# A nanobody against a hemerythrin domain-containing protein

The surface covered by this nanobody was mostly helical. It belonged to a hemerythrin domain-containing protein from Alphaproteobacteria, and it mixed nonpolar patches with acidic and basic side chains. Every structure and binding effect below was predicted from modelled interfaces, and none was measured.

Target sequence: MKTYFKQYEKLEDDAEKQALADKICLALTVHAQIEEEIYYPATRAAIDDDDLLDEAEVEHASAKQLIAEIQSMKAGDRLFDAKVTVLGEYIDHHVEEEETEMFPESRETDLDLKALGAQMAERKAELMAQSGK

Starting nanobody: QVQLQESGGGLEQPGGSLRLSCATSGVILLFEELGWYRQAPGKQRELVATFDFFDDTDYADFVEGRFTISRDNAKNTVYLQMNGLRPEDTAVYYCHAHREFGSSPGDYDYWGQGTQVTVSS

Structure prediction before any mutation:
């Protein structure tokens, strides 16, 4: 098992850092889009916890801004590594909140999580096909 | 809580075929790794075949082109087609998913209960 952010920590070559940072930013952009289009609207309608969904929205906005900053830079720039590190910390917090709060709450509803999951998986395939060209 | 359920194991003869299925439940949709591991008695669990987030595949050397990983997004199911089975393929086969993209190895590794594959000698 491997995580992209752990791989990044071990890199020394700027070209390799740039390539992996680009993969990370693409994966996170696709992840955020699927959650915003499919998971968050369905979950907001089903759970009685608007504060949790509002927090997730702010976290997505913060991550997207940091992604945009990284994408405007080059590996080797003074703050590039630091921004990738902080992005990883944002994602750690976001995933923990989803796994420990949002997903348990959604499981207590009558949401069809299997159907929702199939929709999200198909949407990922579509977005990745559009991006892979 | 995400759950993974394997099926399709069984007893087969050398040279035979089996198709393993892994159905997911819960919200396991965006993963860094999704696929199959196996464990024979007295041995460590080992990778068989996986997808990463970008659908790049990773096969263990012992597969030697005999197994193919695939998935059906509409059913949220991942498959392992096993051809040319050998006695040394005898093991419990586990579905595995790793969801986290963060900077730390997370506690978000998910394992199924396993399905037994037995290839007679």

Numbering runs sequentially along each chain, with no antibody scheme. Each round modified the parent sequence, meaning the best design up to that point, and substitutions always refer to the binder.

## Round 1: F54L, F101W, P105D

It was through F54L, F101W and P105D that the binder was modified, and its predicted affinity rose. In CDR2, Leu54 kept phenylalanine's contacts with target Lys23, Leu26, Ala27 and Met128, giving up Tyr4. In CDR3, the larger Trp101 also left target Tyr4, but kept Leu28 and reached Ala27, His31 and Val95. Asp105 formed a salt bridge with target Lys6, where proline had only packed. Broader packing and charge pairing may both have helped, and all three substitutions were carried forward.

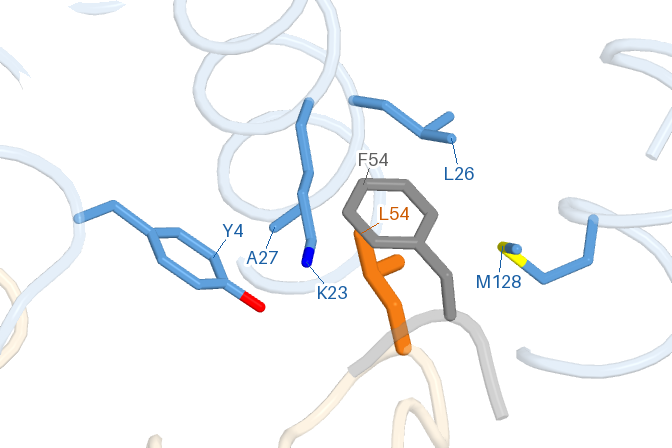
F54L beside target Tyr4, Lys23, Leu26, Ala27 and Met128, with the old side chain gray, the new one orange and target residues blue. The close-ups each come from a single predicted structure, whose polar contacts are dashed; the text goes by what most predictions agree on, which may be fewer bonds.

## Round 2: L29V, D52S, G102F, S104H

Carrying L29V, D52S, G102F and S104H, the binder was predicted to bind far worse than the parent sequence. In the parent, Leu29 of CDR1 had rested on target Met120 and Ala121, and Asp52 had hydrogen-bonded to Tyr4. Binder residues 102 and 104 had made backbone hydrogen bonds to target Thr3 and Asp92, respectively. The variant could not be placed reliably, so contacts could not explain the loss.

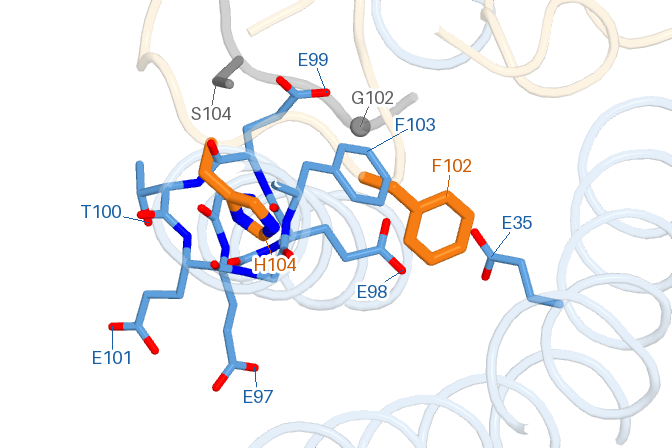
S104H and G102F, with the variant laid onto the parent's pose, beside target Glu35 and Glu96 through Phe103.

## Round 3: G102I

When G102I was made alone, predicted binding went down. Isoleucine packed against target Phe5, Gly88 and Asp92, but glycine's backbone hydrogen bond to Thr3 disappeared, and the binder's Trp101 lost target His31 and Val95. A branched side chain probably disturbed a loop shape that glycine allowed.

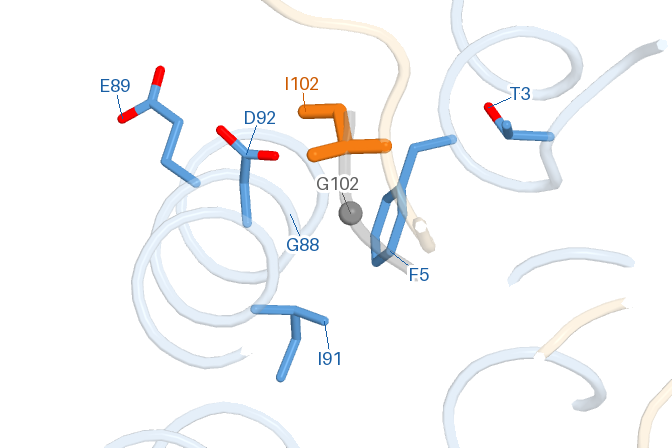
G102I with target Thr3, Phe5, Gly88 and Asp92.

## Round 4: L30Y, D52E, F53V, G102L

The binder bearing L30Y, D52E, F53V and G102L engaged the target far less tightly than the parent, according to the prediction, and adopted a different pose. Leu30 had touched target Glu35, Tyr39, Phe103 and Met120, whereas tyrosine lay on Ala118 and Ala121. Phe53 had covered target Ala27, Val30, His31, Ile34 and Lys124, whereas the smaller valine met Met1 and Tyr4. Glu52 lacked aspartate's hydrogen bond to target Tyr4, and Leu102 landed on target Phe103 and Leu113. No single cause could be separated out.

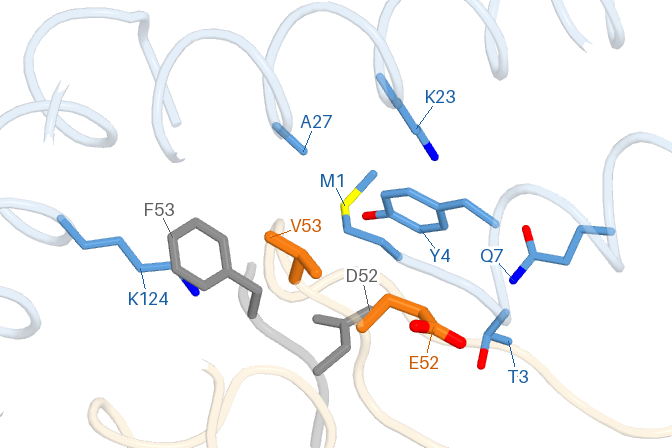
F53V and D52E with target Met1, Thr3, Tyr4, Ala27 and Lys124.

## Round 5: D52E, D55L, S103R, D105N

With D52E, D55L, S103R and D105N, the binder's computed affinity fell. Glu52 traded the hydrogen bond to target Tyr4 for a salt bridge with Lys23, and Arg103 paired with target Glu9 but lost serine's side-chain bond to Asp92. Neutral Leu55 and Asn105 gave up salt bridges to target Lys124 and Lys6, respectively. The new charge pairs apparently did not repay the losses.

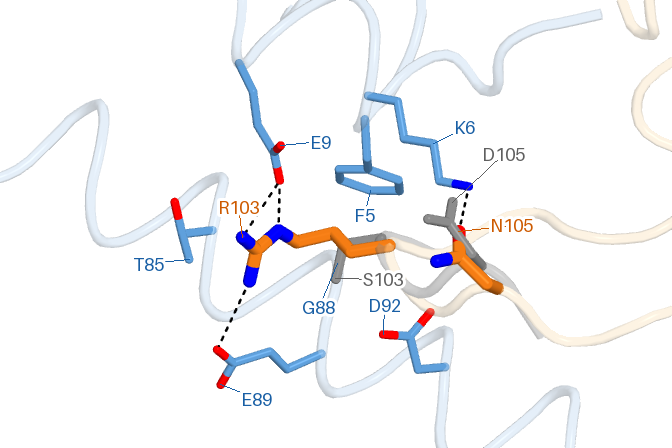
S103R and D105N with target Phe5, Lys6, Glu9, Thr85 and Asp92.

## Round 6: E100N

Carrying E100N, the binder was expected to bind better than the parent. Glu100 in CDR3 had held a negative charge near target Asp92, while neutral asparagine only brushed Thr3, Asp92 and Val95. Relief of repulsion was the likely benefit, even though the salt bridge from binder Asp105 to target Lys6 lapsed in this model. E100N joined the parent sequence.

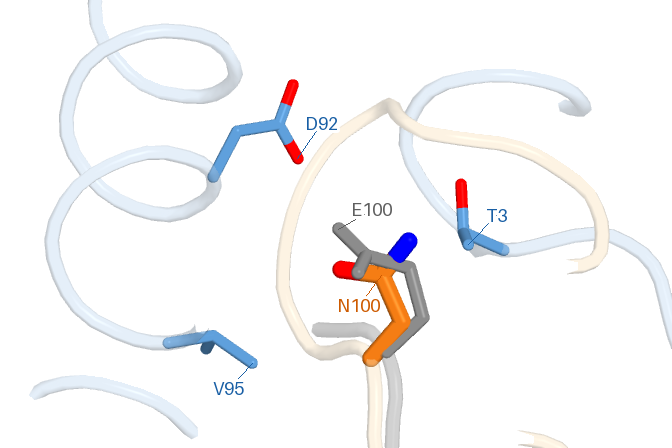
E100N with target Thr3, Asp92 and Val95.

## Round 7: L30D, L54I, W101H

When L30D, L54I and W101H were introduced, predicted binding dropped sharply. Asp30 hydrogen-bonded to target His31, but replaced leucine's nonpolar packing with a negative charge near Glu35. Ile54 kept leucine's partners and added target Lys133. The smaller His101 retained target Leu28 and met Phe5 and Ile91, but lost Ala27, His31 and Val95. Repulsion and reduced nonpolar coverage were both plausible costs.

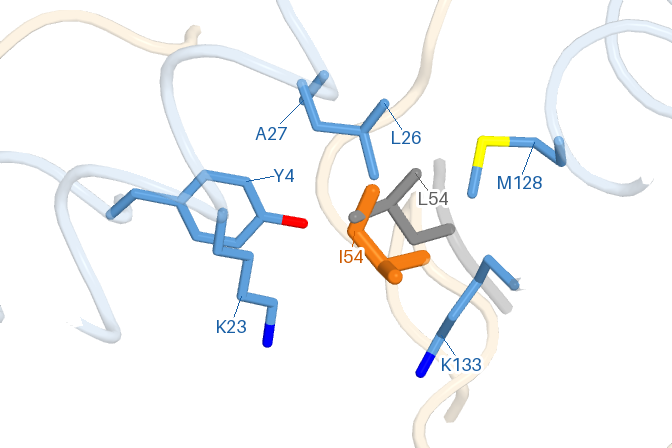
L54I with target Lys23, Leu26, Ala27, Met128 and Lys133.

## Round 8: L30M, D56R, D109R

The binder bearing L30M, D56R and D109R was predicted to hold the target much less tightly than the parent did. Met30 gained target His31 but lost Tyr39 and Phe103. In CDR2, Asp56 had formed a salt bridge with target Lys23, and arginine put a positive charge beside that lysine. Binder residue 109 only grazed target Met1 in either form. The charge reversal at 56 was the clearest suspect, though it was not isolated.

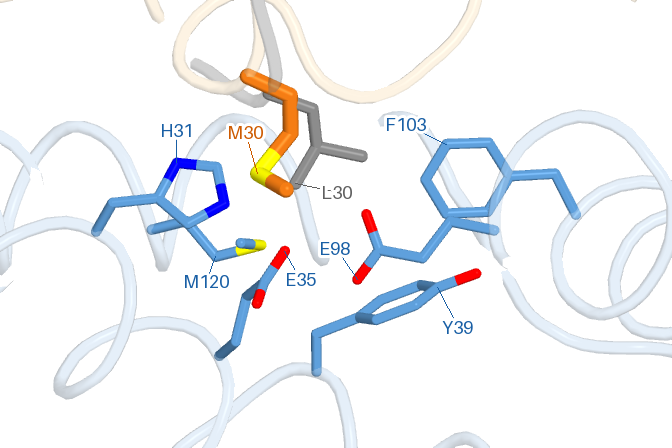
L30M with target His31, Glu35, Tyr39, Phe103 and Met120.

## Round 9: R99P, W101F, S103T

Through R99P, W101F and S103T, the binder lost predicted affinity. Arg99 had formed salt bridges with target Glu98 and Glu99, which proline could not replace. Phe101 touched target Tyr4 but lacked tryptophan's reach to Val95, while Thr103 preserved serine's hydrogen bonds to target Asp92. The cost therefore seemed likelier to lie at 99 or 101.

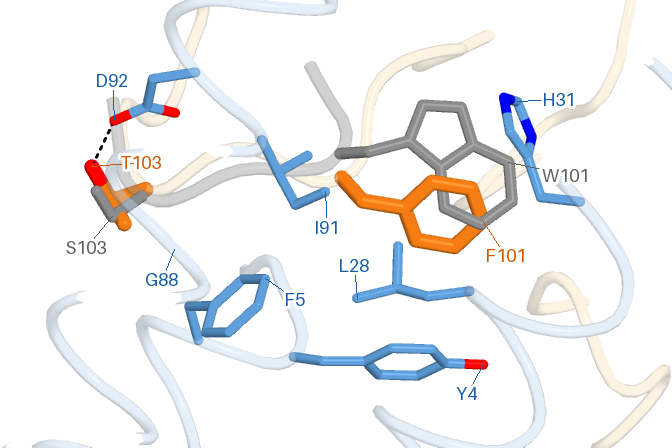
W101F and S103T with target Tyr4, Phe5, Leu28, His31, Gly88 and Asp92.

## Round 10: H98D, R99N, S103I, S104R

Carrying H98D, R99N, S103I and S104R, the binder bound better than the parent in the prediction. Asp98 had less contact with target Thr3 than histidine had, and Asn99 replaced arginine's salt bridges with a hydrogen bond to target Glu99. Ile103 lost serine's side-chain bond, but packed on target Phe5, Gly88 and Glu89, with backbone bonds to Lys6 and Asp92. Arg104 added salt bridges to target Asp92 and Glu96.

Moving the positive charge along CDR3 may have suited this acidic helix, although the credit belonged to the group. Elsewhere, binder Val27 and Phe31 gained contact with target Phe103. All four substitutions were kept.

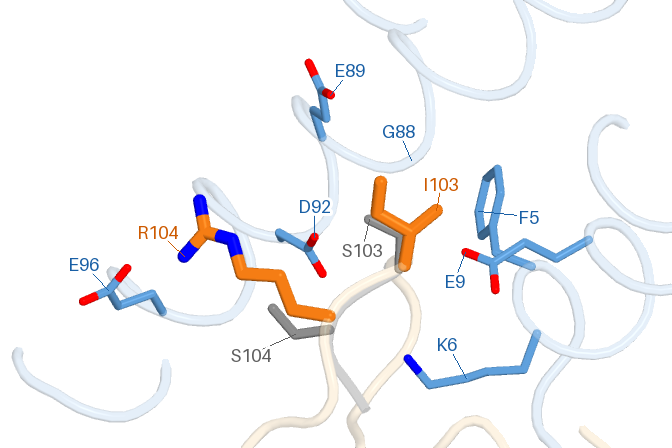
S103I and S104R with target Phe5, Lys6, Gly88, Glu89, Asp92 and Glu96.

## Round 11: Y110N

Once Y110N was made, computed binding went down. Tyr110, at the end of CDR3, had both packed against and hydrogen-bonded to target Glu99. Asparagine made no lasting contact, probably because it was too short, and binder Val27 and Phe31 also lost target Phe103.

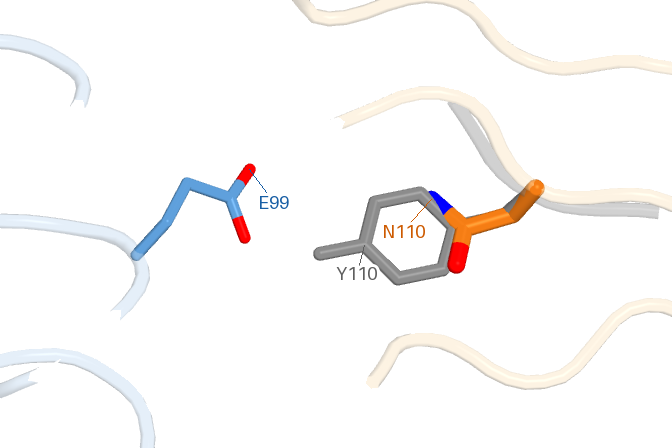
Y110N with target Glu99.

## Round 12: D58N

The binder bearing D58N engaged the target far less tightly than the parent in the model. Asp58 of CDR2 had touched target Met1, whereas asparagine had no stable partner. The CDR1 contacts with target Phe103 vanished, as did binder Leu54's backbone bond to target Tyr4. The small local change did not readily explain so large a loss.

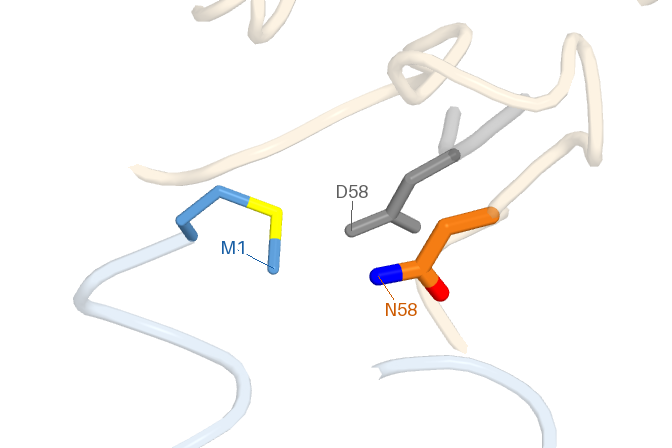
D58N with target Met1.

## Round 13: E32F, D58N, D105S

With E32F, D58N and D105S, predicted affinity fell, and the pose shifted. Glu32 of CDR1 had packed on target Thr3 and Tyr4 and hydrogen-bonded to the Tyr4 backbone, while phenylalanine merely grazed Glu99. Asn58 again lacked a partner. Ser105 exchanged the salt bridge with target Lys6, present again in the parent, for a backbone bond to Asp92. The loss was smaller than with D58N alone, so the effects did not simply add.

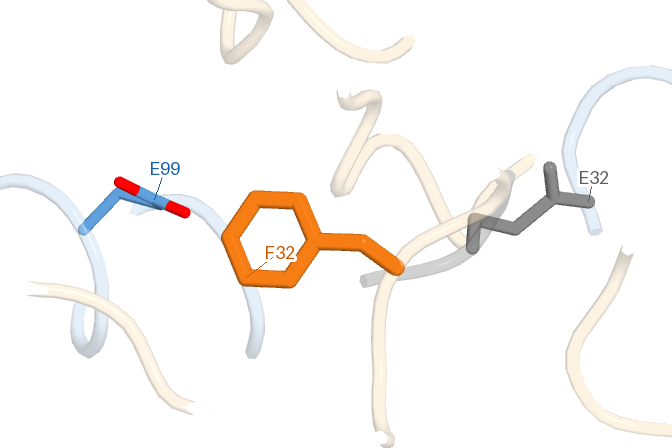
E32F with target Glu99, the old binder laid onto the new pose.

## Round 14: N99P, I103T, R104S, D105S

Carrying N99P, I103T, R104S and D105S, the binder was expected to bind far worse than the parent. Pro99 touched target Glu99 without asparagine's hydrogen bond. Thr103 gained a side-chain bond to target Asp92 but lost Glu89 and the backbone bond to Lys6. The serines at 104 and 105 removed salt bridges to target Asp92, Glu96 and Lys6, and this loss of charge pairing plausibly contributed.

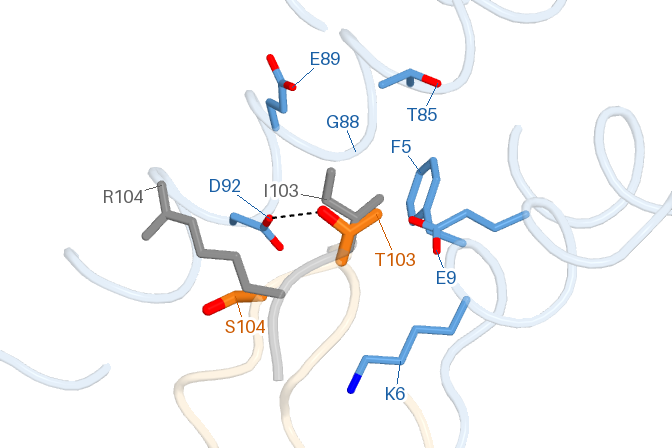
I103T and R104S with target Phe5, Lys6, Gly88, Glu89 and Asp92.

## Round 15: E32F

When E32F was made by itself, predicted binding went down. Phenylalanine again left target Thr3 and Tyr4 and hardly reached Glu99. Binder Ile28 gained target Tyr39 and Leu113, but binder Asp52 lost its salt bridge to Lys23. The ring could not supply glutamate's hydrogen bond, which may have helped seat the binder.

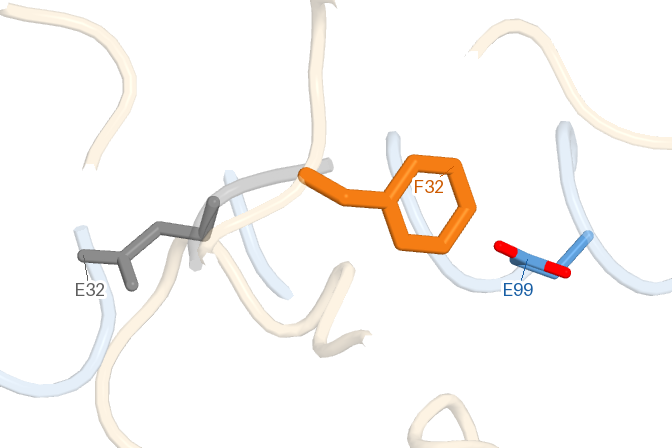
E32F with target Glu99, the old binder laid onto the new pose.

## What the target favored

The best design was that of round 10, combining F54L, H98D, R99N, E100N, F101W, S103I, S104R and P105D. It had a confidently modelled interface and was predicted to bind far better than the starting nanobody.

Final sequence: QVQLQESGGGLEQPGGSLRLSCATSGVILLFEELGWYRQAPGKQRELVATFDFLDDTDYADFVEGRFTISRDNAKNTVYLQMNGLRPEDTAVYYCHADNNWGIRDGDYDYWGQGTQVTVSS

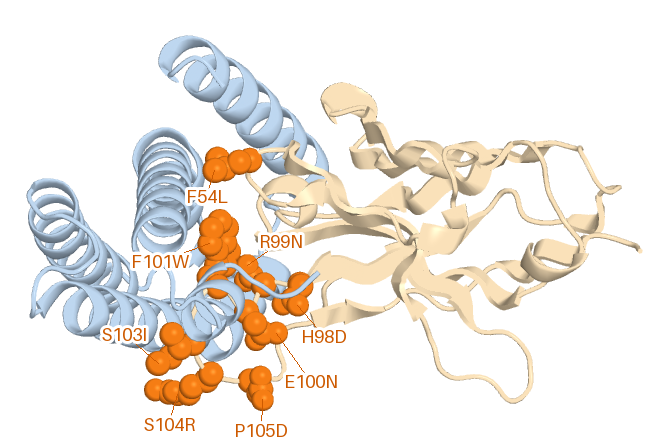
The final complex, with the target pale blue, the binder pale orange and side chains that differ from the start as orange spheres.

The predictions favored a nonpolar core: binder Phe53, Leu54 and Trp101 around target Ala27, with Leu30 on target Met120 and Ile103 on Phe5. Around it, they favored matched charges, with binder Asp52 and Asp56 at target Lys23, Asp55 at Lys124, Asp105 at Lys6, and Arg104 at Asp92 and Glu96. Many of these preferences rested on grouped substitutions.

Single substitutions gave firmer evidence for a neutral residue at binder position 100, glycine at 102, tyrosine at 110 to reach target Glu99, glutamate at 32 to bond with the target's Tyr4 backbone, and, for unclear reasons, aspartate at 58. The predictions argued against bulk at 102, like charges near target Asp92, Glu35 or Lys23, and trading established hydrogen bonds for extra packing alone.